Engineer: What is the starting design, and how does it sit on its target?

The target is an Actinomycetes protein containing a mycothiol-dependent maleylpyruvate isomerase metal-binding domain: MTRSLQCYRRALDTFTTIVTRVPADRWDAPSLCPVWTGRQLTGHVIDGQQQIVSLLTGHGPRPPVTDPALLTALAGPDPGASWQRTHQNTERTLAALDPATVVDTPLGARSVDEVLTVAVIEPLVHAWDLATTIGQTVQLDPDTVTATLPAVEALGGQLAATGMYAAAQPAPADSPPQDRLLAALGRRWTPRN

The binder is a 63-residue minibinder: MDDDLSPAEREFVERLERLLPVLDRVQRRIEREARRRGRTEEDERLKELVELVVIVILPVGGY

The two are predicted to dock like this:
């Protein structure tokens, strides 16, 4: 099993772990992502897996679901159960893929391995968002953070110009890699100490 | 005639329009720094990885 696949599966497992910890009465409270409740954030992650599966299976990119009502419907009345079905479907797709297979992307042909190397960012970062929403800490997989941090930091200061992300937050140079990754993506974090 | 886009397809195109200039600026910066100090394989891998992140952000990314 390739490193990209191992990292991706661990990020899915991490998101599953956090989803199972969300108290039943907290799903419709605001999440750390100010545009979404926890239910809508989960719907966004579900949509993201469906889109990554479409890309990895050669069906190309699809427009993201942005309508809050549709995000709510994707997560449904039991977001944990909806996520579990999505996790299982994604795992079945991953098990059938050859990492060397080349698929079309908006920016040219890429291997499944190359796509997985960075597709992990979404379930990885949103697991942190959801955990933080419910007052819990999570250690993001260090191998995944290490693999993605250089690109995220290189982009971080420029992502706010798109209107799609909050401005990158400062992080001291000696901050843990996880905190630097989150700061580059506009997350405001509170040190555990 | 005109290409009619659904609201979702319009959002996809708008994301692409916002992301591509960012990618270009970041890759030009990486290349300028590499030329100044001597280009390495790590510089090429970083440019490739940055491009890959944009590919992932485009379909699924955001807040």
């Amino acid at each position: 099993m390739t490193r990209s696949l191992q990292c991706y599966r661990r990020a899915l497992d991490t998101f599953t772990t956090i989803v199972t910890r969300v108290p039943a009465d907290r799903w419709d409270a605001p999440s750390l992502c100010p545009v979404w409740t926890g239910r809508q954030l989960t719907g966004h992650v579900i949509d993201g897996q469906q889109q990554i599966v479409s890309l990895l299976t050669g069906h190309g990119p699809r427009p993201p679901v942005t309508d809050p009502a549709l995000l709510t419907a994707l997560a449904g009345p039991d977001p944990g159960a909806s996520w579990q079905r999505t996790h299982q479907n994604t795992e079945r797709t991953l098990a059938a893929l050859d990492p060397a297979t080349v698929v079309d992307t908006p920016l040219g042909a890429r291997s499944v391995d190359e796509v997985l190397t960075v597709a992990v960012i979404e379930p990885l970062v949103h697991a942190w968002d959801l955990a933080t929403t419910i007052g819990q800490t999570v250690q993001l997989d260090p191998d995944t953070v290490t693999a993605t941090l250089p690109a995220v930091e290189a982009l971080g200061g420029q992502l706010a110009a798109t209107g799609m992300y909050a401005a990158a937050q400062p992080a001291p140079a000696d901050s843990p890699p996880q905190d630097r990754l989150l700061a580059a993506l506009g997350r405001r974090w509170t040190p555990r100490n | 005639m005109d290409d009619d886009l659904s609201p979702a397809e319009r959002e996809f195109v708008e994301r692409l329009e916002r992301l591509l200039p960012v990618l270009d600026r970041v890759q030009r910066r990486i290349e300028r720094e590499a030329r100044r100090r001597g280009r390495t394989e790590e510089d090429e891998r970083l440019k490739e990885l940055v491009e890959l992140v944009v590919i992932v952000i485009l379909p699924v990314g955001g807040y």

Analyst: All structures and binding changes here are computed predictions, with no laboratory measurement. The binder's first helix runs past target Pro63, Met164, Thr162 and Gln158. Its second lays hydrophobic side chains against target Leu107, Val118, Ala151 and Leu155, while binder Glu51 forms a salt bridge with target Arg110. A short tail reaches target Met164 and Tyr165.

Engineer: How does Arg29Thr with Val53Ile fare?

Analyst: Predicted binding is essentially unchanged, so the start remains the working design. In the first helix, Thr29 loses arginine's hydrogen bond to the backbone of target Ala154. In the second, Ile53 keeps valine's contacts and adds target Ala151. The effects may cancel, or both may be small.

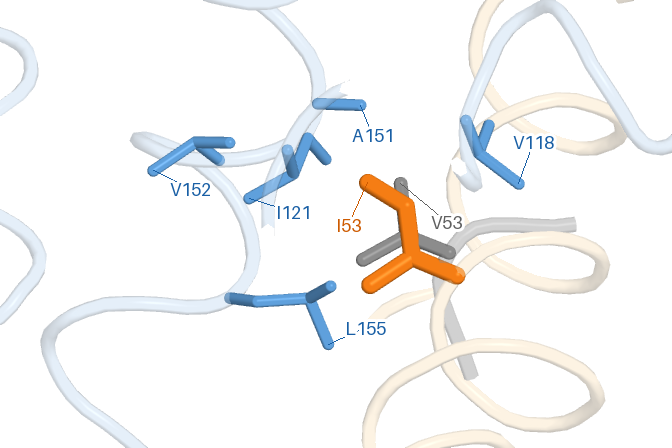
Val53Ile, old side chain gray and new orange, with target Val118, Ile121, Ala151 and Leu155 in blue. In every panel, a dashed line is a polar contact in that particular model; a bond that most other predictions lack is treated as absent in the text.

Engineer: What about Phe12His with Val50Ala?

Analyst: This mutant ranks far worse. In the first helix, His12 trades target Pro61 for Pro64. In the second, Ala50 loses target Leu155 and only grazes Ala151. Reduced hydrophobic contact is a plausible cause, but neither substitution can be blamed alone.

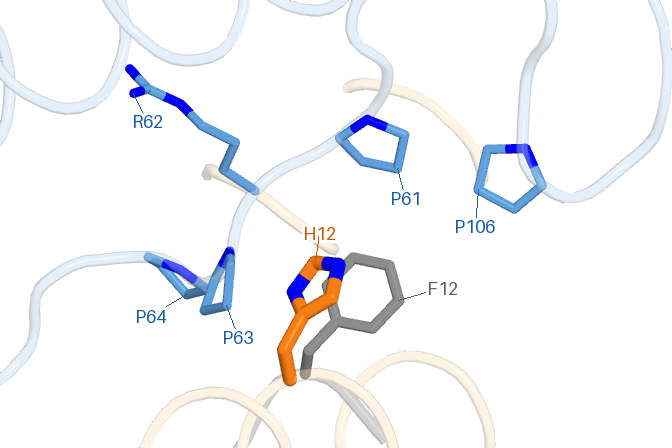
Phe12His beside target Pro61, Pro63 and Pro64.

Engineer: And Ile55Val?

Analyst: It scores level with the working design. The shorter second-helix side chain keeps target Leu107 and exchanges Thr105 and Arg110 for Pro106, so the missing methyl group seems dispensable.

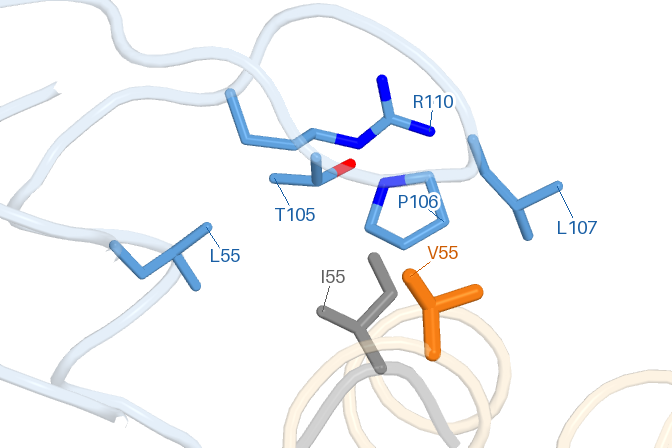
Ile55Val with target Thr105, Pro106, Leu107 and Arg110.

Engineer: What do Arg18Met and Val53Trp do together?

Analyst: Predicted affinity falls. Met18, in the first helix, stays against target Thr162 but loses the hydrogen bond to its backbone. Trp53 adds target Val152, while binder Leu49 and Ile57 lose contacts. The bulky ring may displace its neighbours, though the lost bond could also matter.

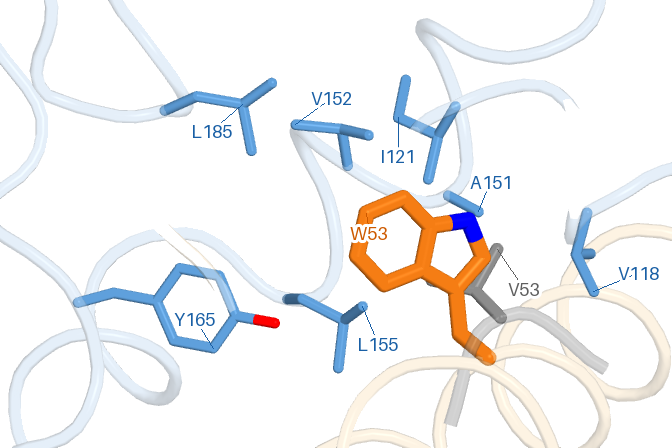
Val53Trp among target Val118, Ile121, Val152 and Leu155.

Engineer: And Gly61Asn with Gly62Ala, in the tail?

Analyst: Predicted binding holds steady. Asn61 hydrogen-bonds to target Glu122, and its backbone bonds to target Tyr165. Ala62 gives up glycine's bond to that tyrosine, so the tail appears mainly to rearrange its contacts.

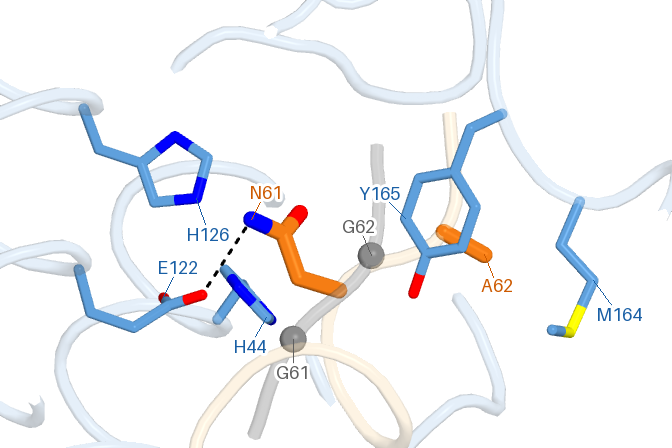
Gly61Asn and Gly62Ala near target Glu122, Met164 and Tyr165.

Engineer: What happens with Glu51Asp?

Analyst: The mutant is predicted to bind more weakly. Aspartate keeps the charge but is one carbon shorter, loses the salt bridge and hardly reaches target Arg110 or Leu107. That suggests length matters here.

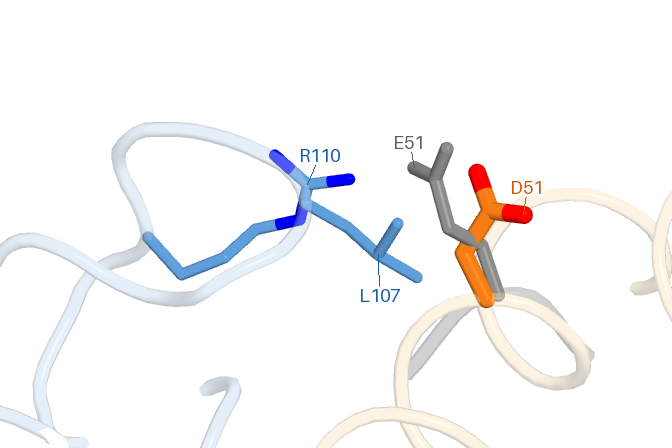
Glu51Asp beside target Leu107 and Arg110.

Engineer: And Leu19Lys with Glu51Ser?

Analyst: Predicted binding is reduced. Lys19 puts a charge where the first helix had a leucine against target Met164, and that contact goes. Ser51 has no stable partner, although binder Glu48 takes over the bridge to target Arg110. Either substitution could be responsible.

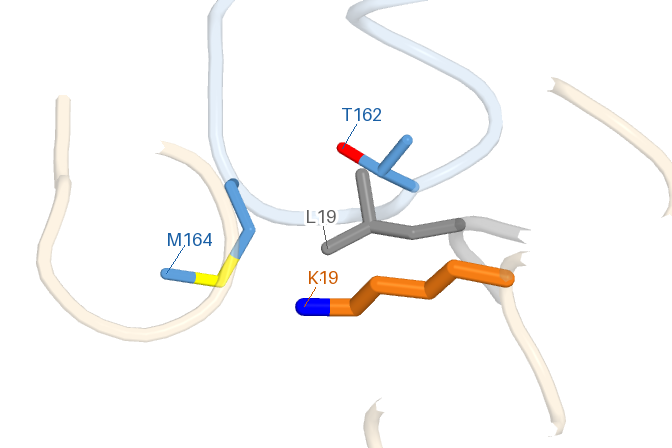
Leu19Lys with target Thr162 and Met164.

Engineer: How about Pro59Ala?

Analyst: Predicted binding is improved, and this becomes the working design. Near the end of the second helix, both residues only skim target Gln51 and the loop around Pro61, so direct contacts don't explain the gain. Removing proline's backbone constraint may let the helix settle better.

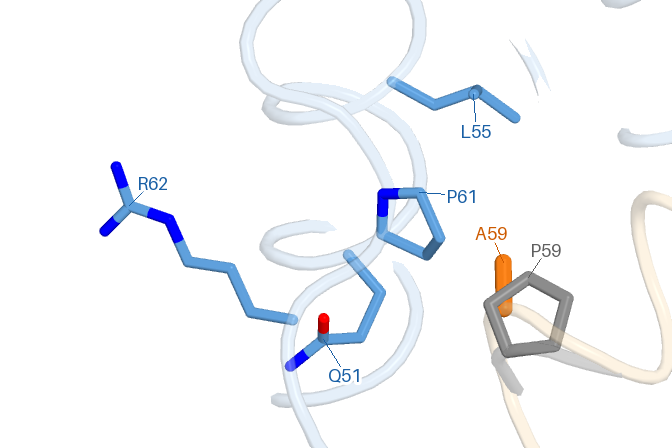
Pro59Ala near target Gln51, Leu55, Pro61 and Arg62.

Engineer: What do Val50Leu and Val53Phe do on that background?

Analyst: The mutant ranks about the same. Leu50 retains target Ala151 and Leu155, while Phe53 leaves target Val118 for Ile121, Ala151 and Val152. This hydrophobic patch seems to accept the larger pair without rewarding it.

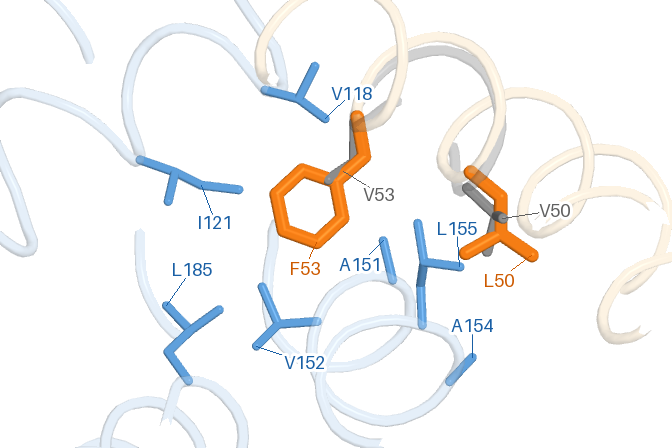
Val50Leu and Val53Phe among target Ile121, Ala151, Val152 and Leu155.

Engineer: And Arg15Phe?

Analyst: Predicted affinity stays put. From the first helix, phenylalanine meets target Pro64 and Met164 as arginine does, suggesting that nonpolar contact is enough here.

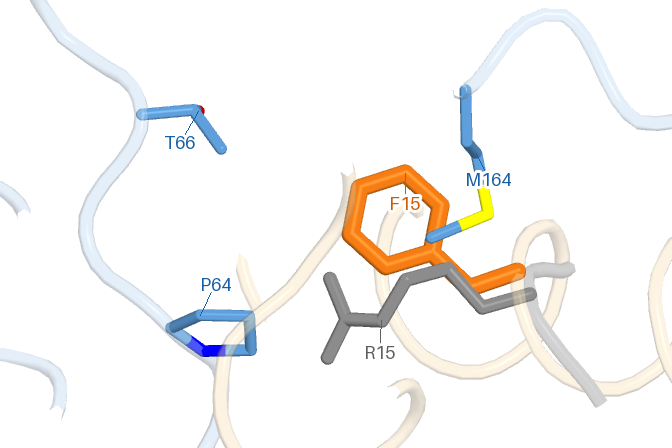
Arg15Phe beside target Pro64, Thr66 and Met164.

Engineer: What about Arg29Met?

Analyst: Predicted binding is unchanged. Methionine loses the backbone hydrogen bond with target Ala154 and just brushes Gln158. As the threonine mutant also hints, that bond appears to contribute little.

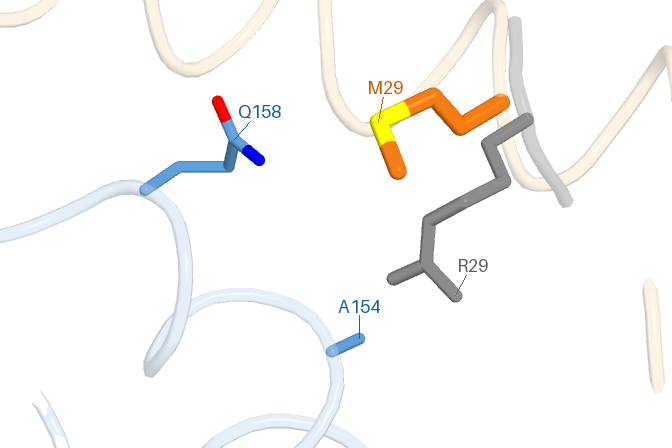
Arg29Met with target Ala154 and Gln158.

Engineer: How do Ala59Val and Tyr63His fare?

Analyst: Predicted affinity rises, and both enter the working design. Val59 rests against target Gln51 and Pro106, where alanine made only glancing contacts. At the tail's tip, His63 keeps target Trp36, loses Tyr165 and swaps a backbone hydrogen bond with Met164 for one with Arg187. Fuller packing or the shifted tail could explain the gain, but their shares can't be separated.

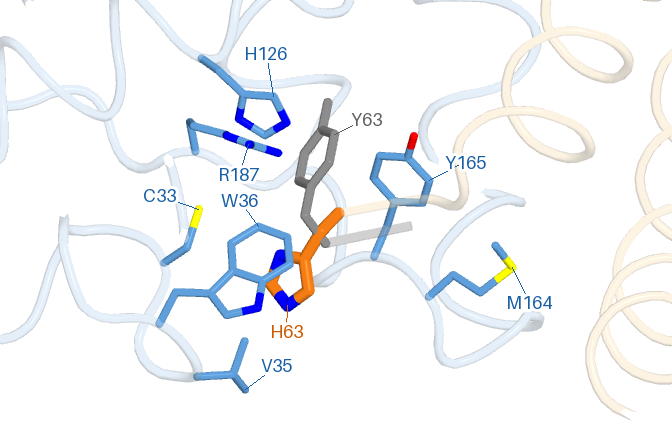
Tyr63His among target Trp36, Met164, Tyr165 and Arg187.

Engineer: And Ala8Tyr?

Analyst: It ranks alongside the new working design. Early in the first helix, the ring keeps target Pro63 and adds Arg62, but covering more of this loop apparently adds little.

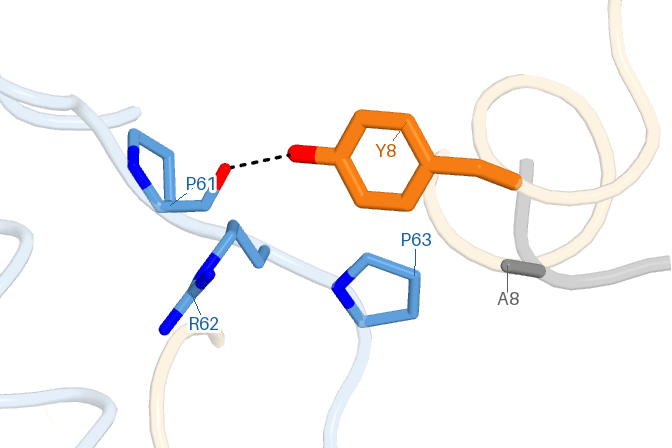
Ala8Tyr beside target Pro61, Arg62 and Pro63.

Engineer: What does Val60Ile do?

Analyst: Predicted binding is about the same. At the second helix's end, isoleucine touches target Gly48, Ile52 and Glu122 as valine does, and its extra methyl group finds no new partner.

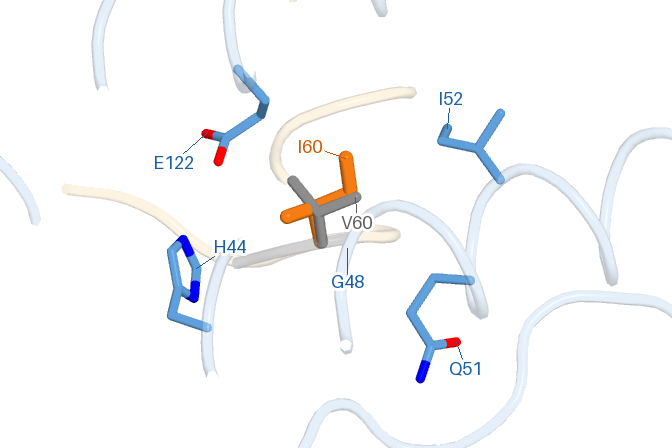
Val60Ile with target Gly48, Ile52 and Glu122.

Engineer: And Arg45Glu?

Analyst: The ranking doesn't appreciably move. This second-helix arginine only grazes target Thr117, and glutamate makes no lasting contact. The position is probably too peripheral for its charge to count.

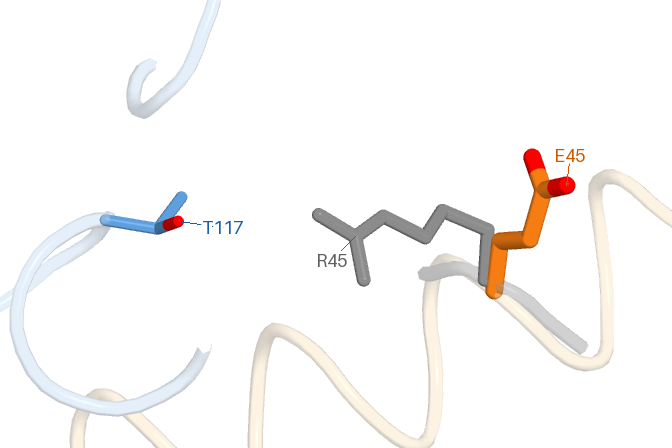
Arg45Glu near target Thr117.

Engineer: How about Glu51Lys?

Analyst: Predicted binding is unchanged. Lysine replaces the salt bridge with a like charge near target Arg110, but it lies against target Leu107, and binder Glu48 picks up the bridge. Since the aspartate and serine mutants rank worse, reach may matter more than charge, although those come from an earlier working design.

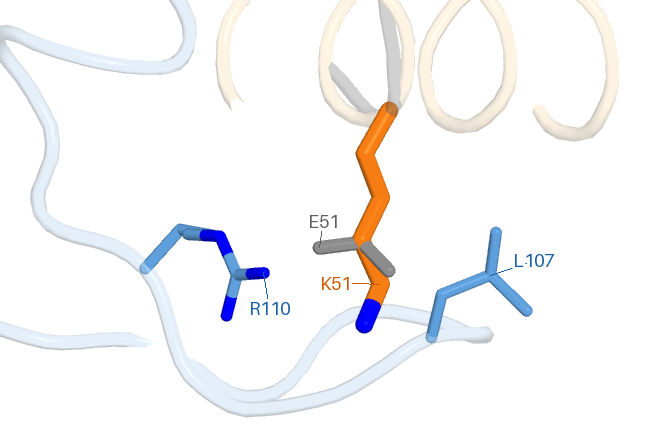
Glu51Lys beside target Leu107 and Arg110.

Engineer: And Phe12Tyr with Val56Glu?

Analyst: The mutant scores about level with the working design. Tyr12 leaves target Pro106 for Pro61 and Pro64, and hydrogen-bonds to target Gln51 and the Arg62 backbone. Glu56, in the second helix, keeps target Val118 but brings a negative charge near target Glu122. The new bonds may offset that repulsion.

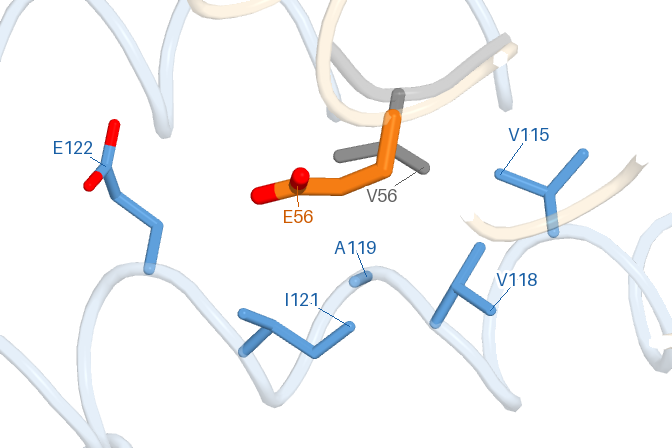
Val56Glu among target Val118, Ala119, Ile121 and Glu122.

Engineer: Which design is best overall?

Analyst: The one carrying Pro59Val, reached through alanine, and Tyr63His. It ranks far better than the start, and its interface is predicted with confidence.

Its sequence is: MDDDLSPAEREFVERLERLLPVLDRVQRRIEREARRRGRTEEDERLKELVELVVIVILVVGGH

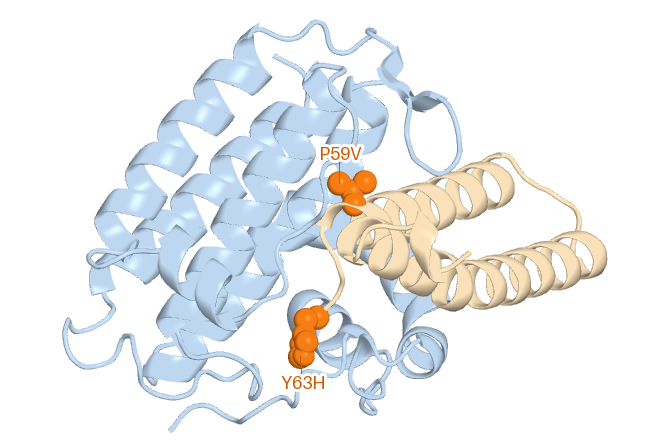
The final complex, target pale blue and binder pale orange, with binder Val59 and His63 as orange spheres.

Engineer: What does this target want from a binder?

Analyst: The predictions favor a hydrophobic second helix. Binder Val50, Val53 and Val56 cover the surface around target Val118, Ala151 and Leu155, Ile55 meets target Leu107, and Val60 sits by target Gly48 and Ile52. The first helix adds nonpolar contact through Phe12 and Leu19. The gains come at the binder's far end, from replacing proline at 59 and then pairing valine there with histidine at 63.

Binder position 51 seems to need a long side chain, of either charge, while 8, 15, 29 and 45 tolerate quite different ones, and 55 and 60 accept valine or isoleucine. The predictions argue against shortening 51. With less certainty about the individual residues, they also disfavor histidine at 12 with alanine at 50, methionine at 18 with tryptophan at 53, and lysine at 19 with serine at 51.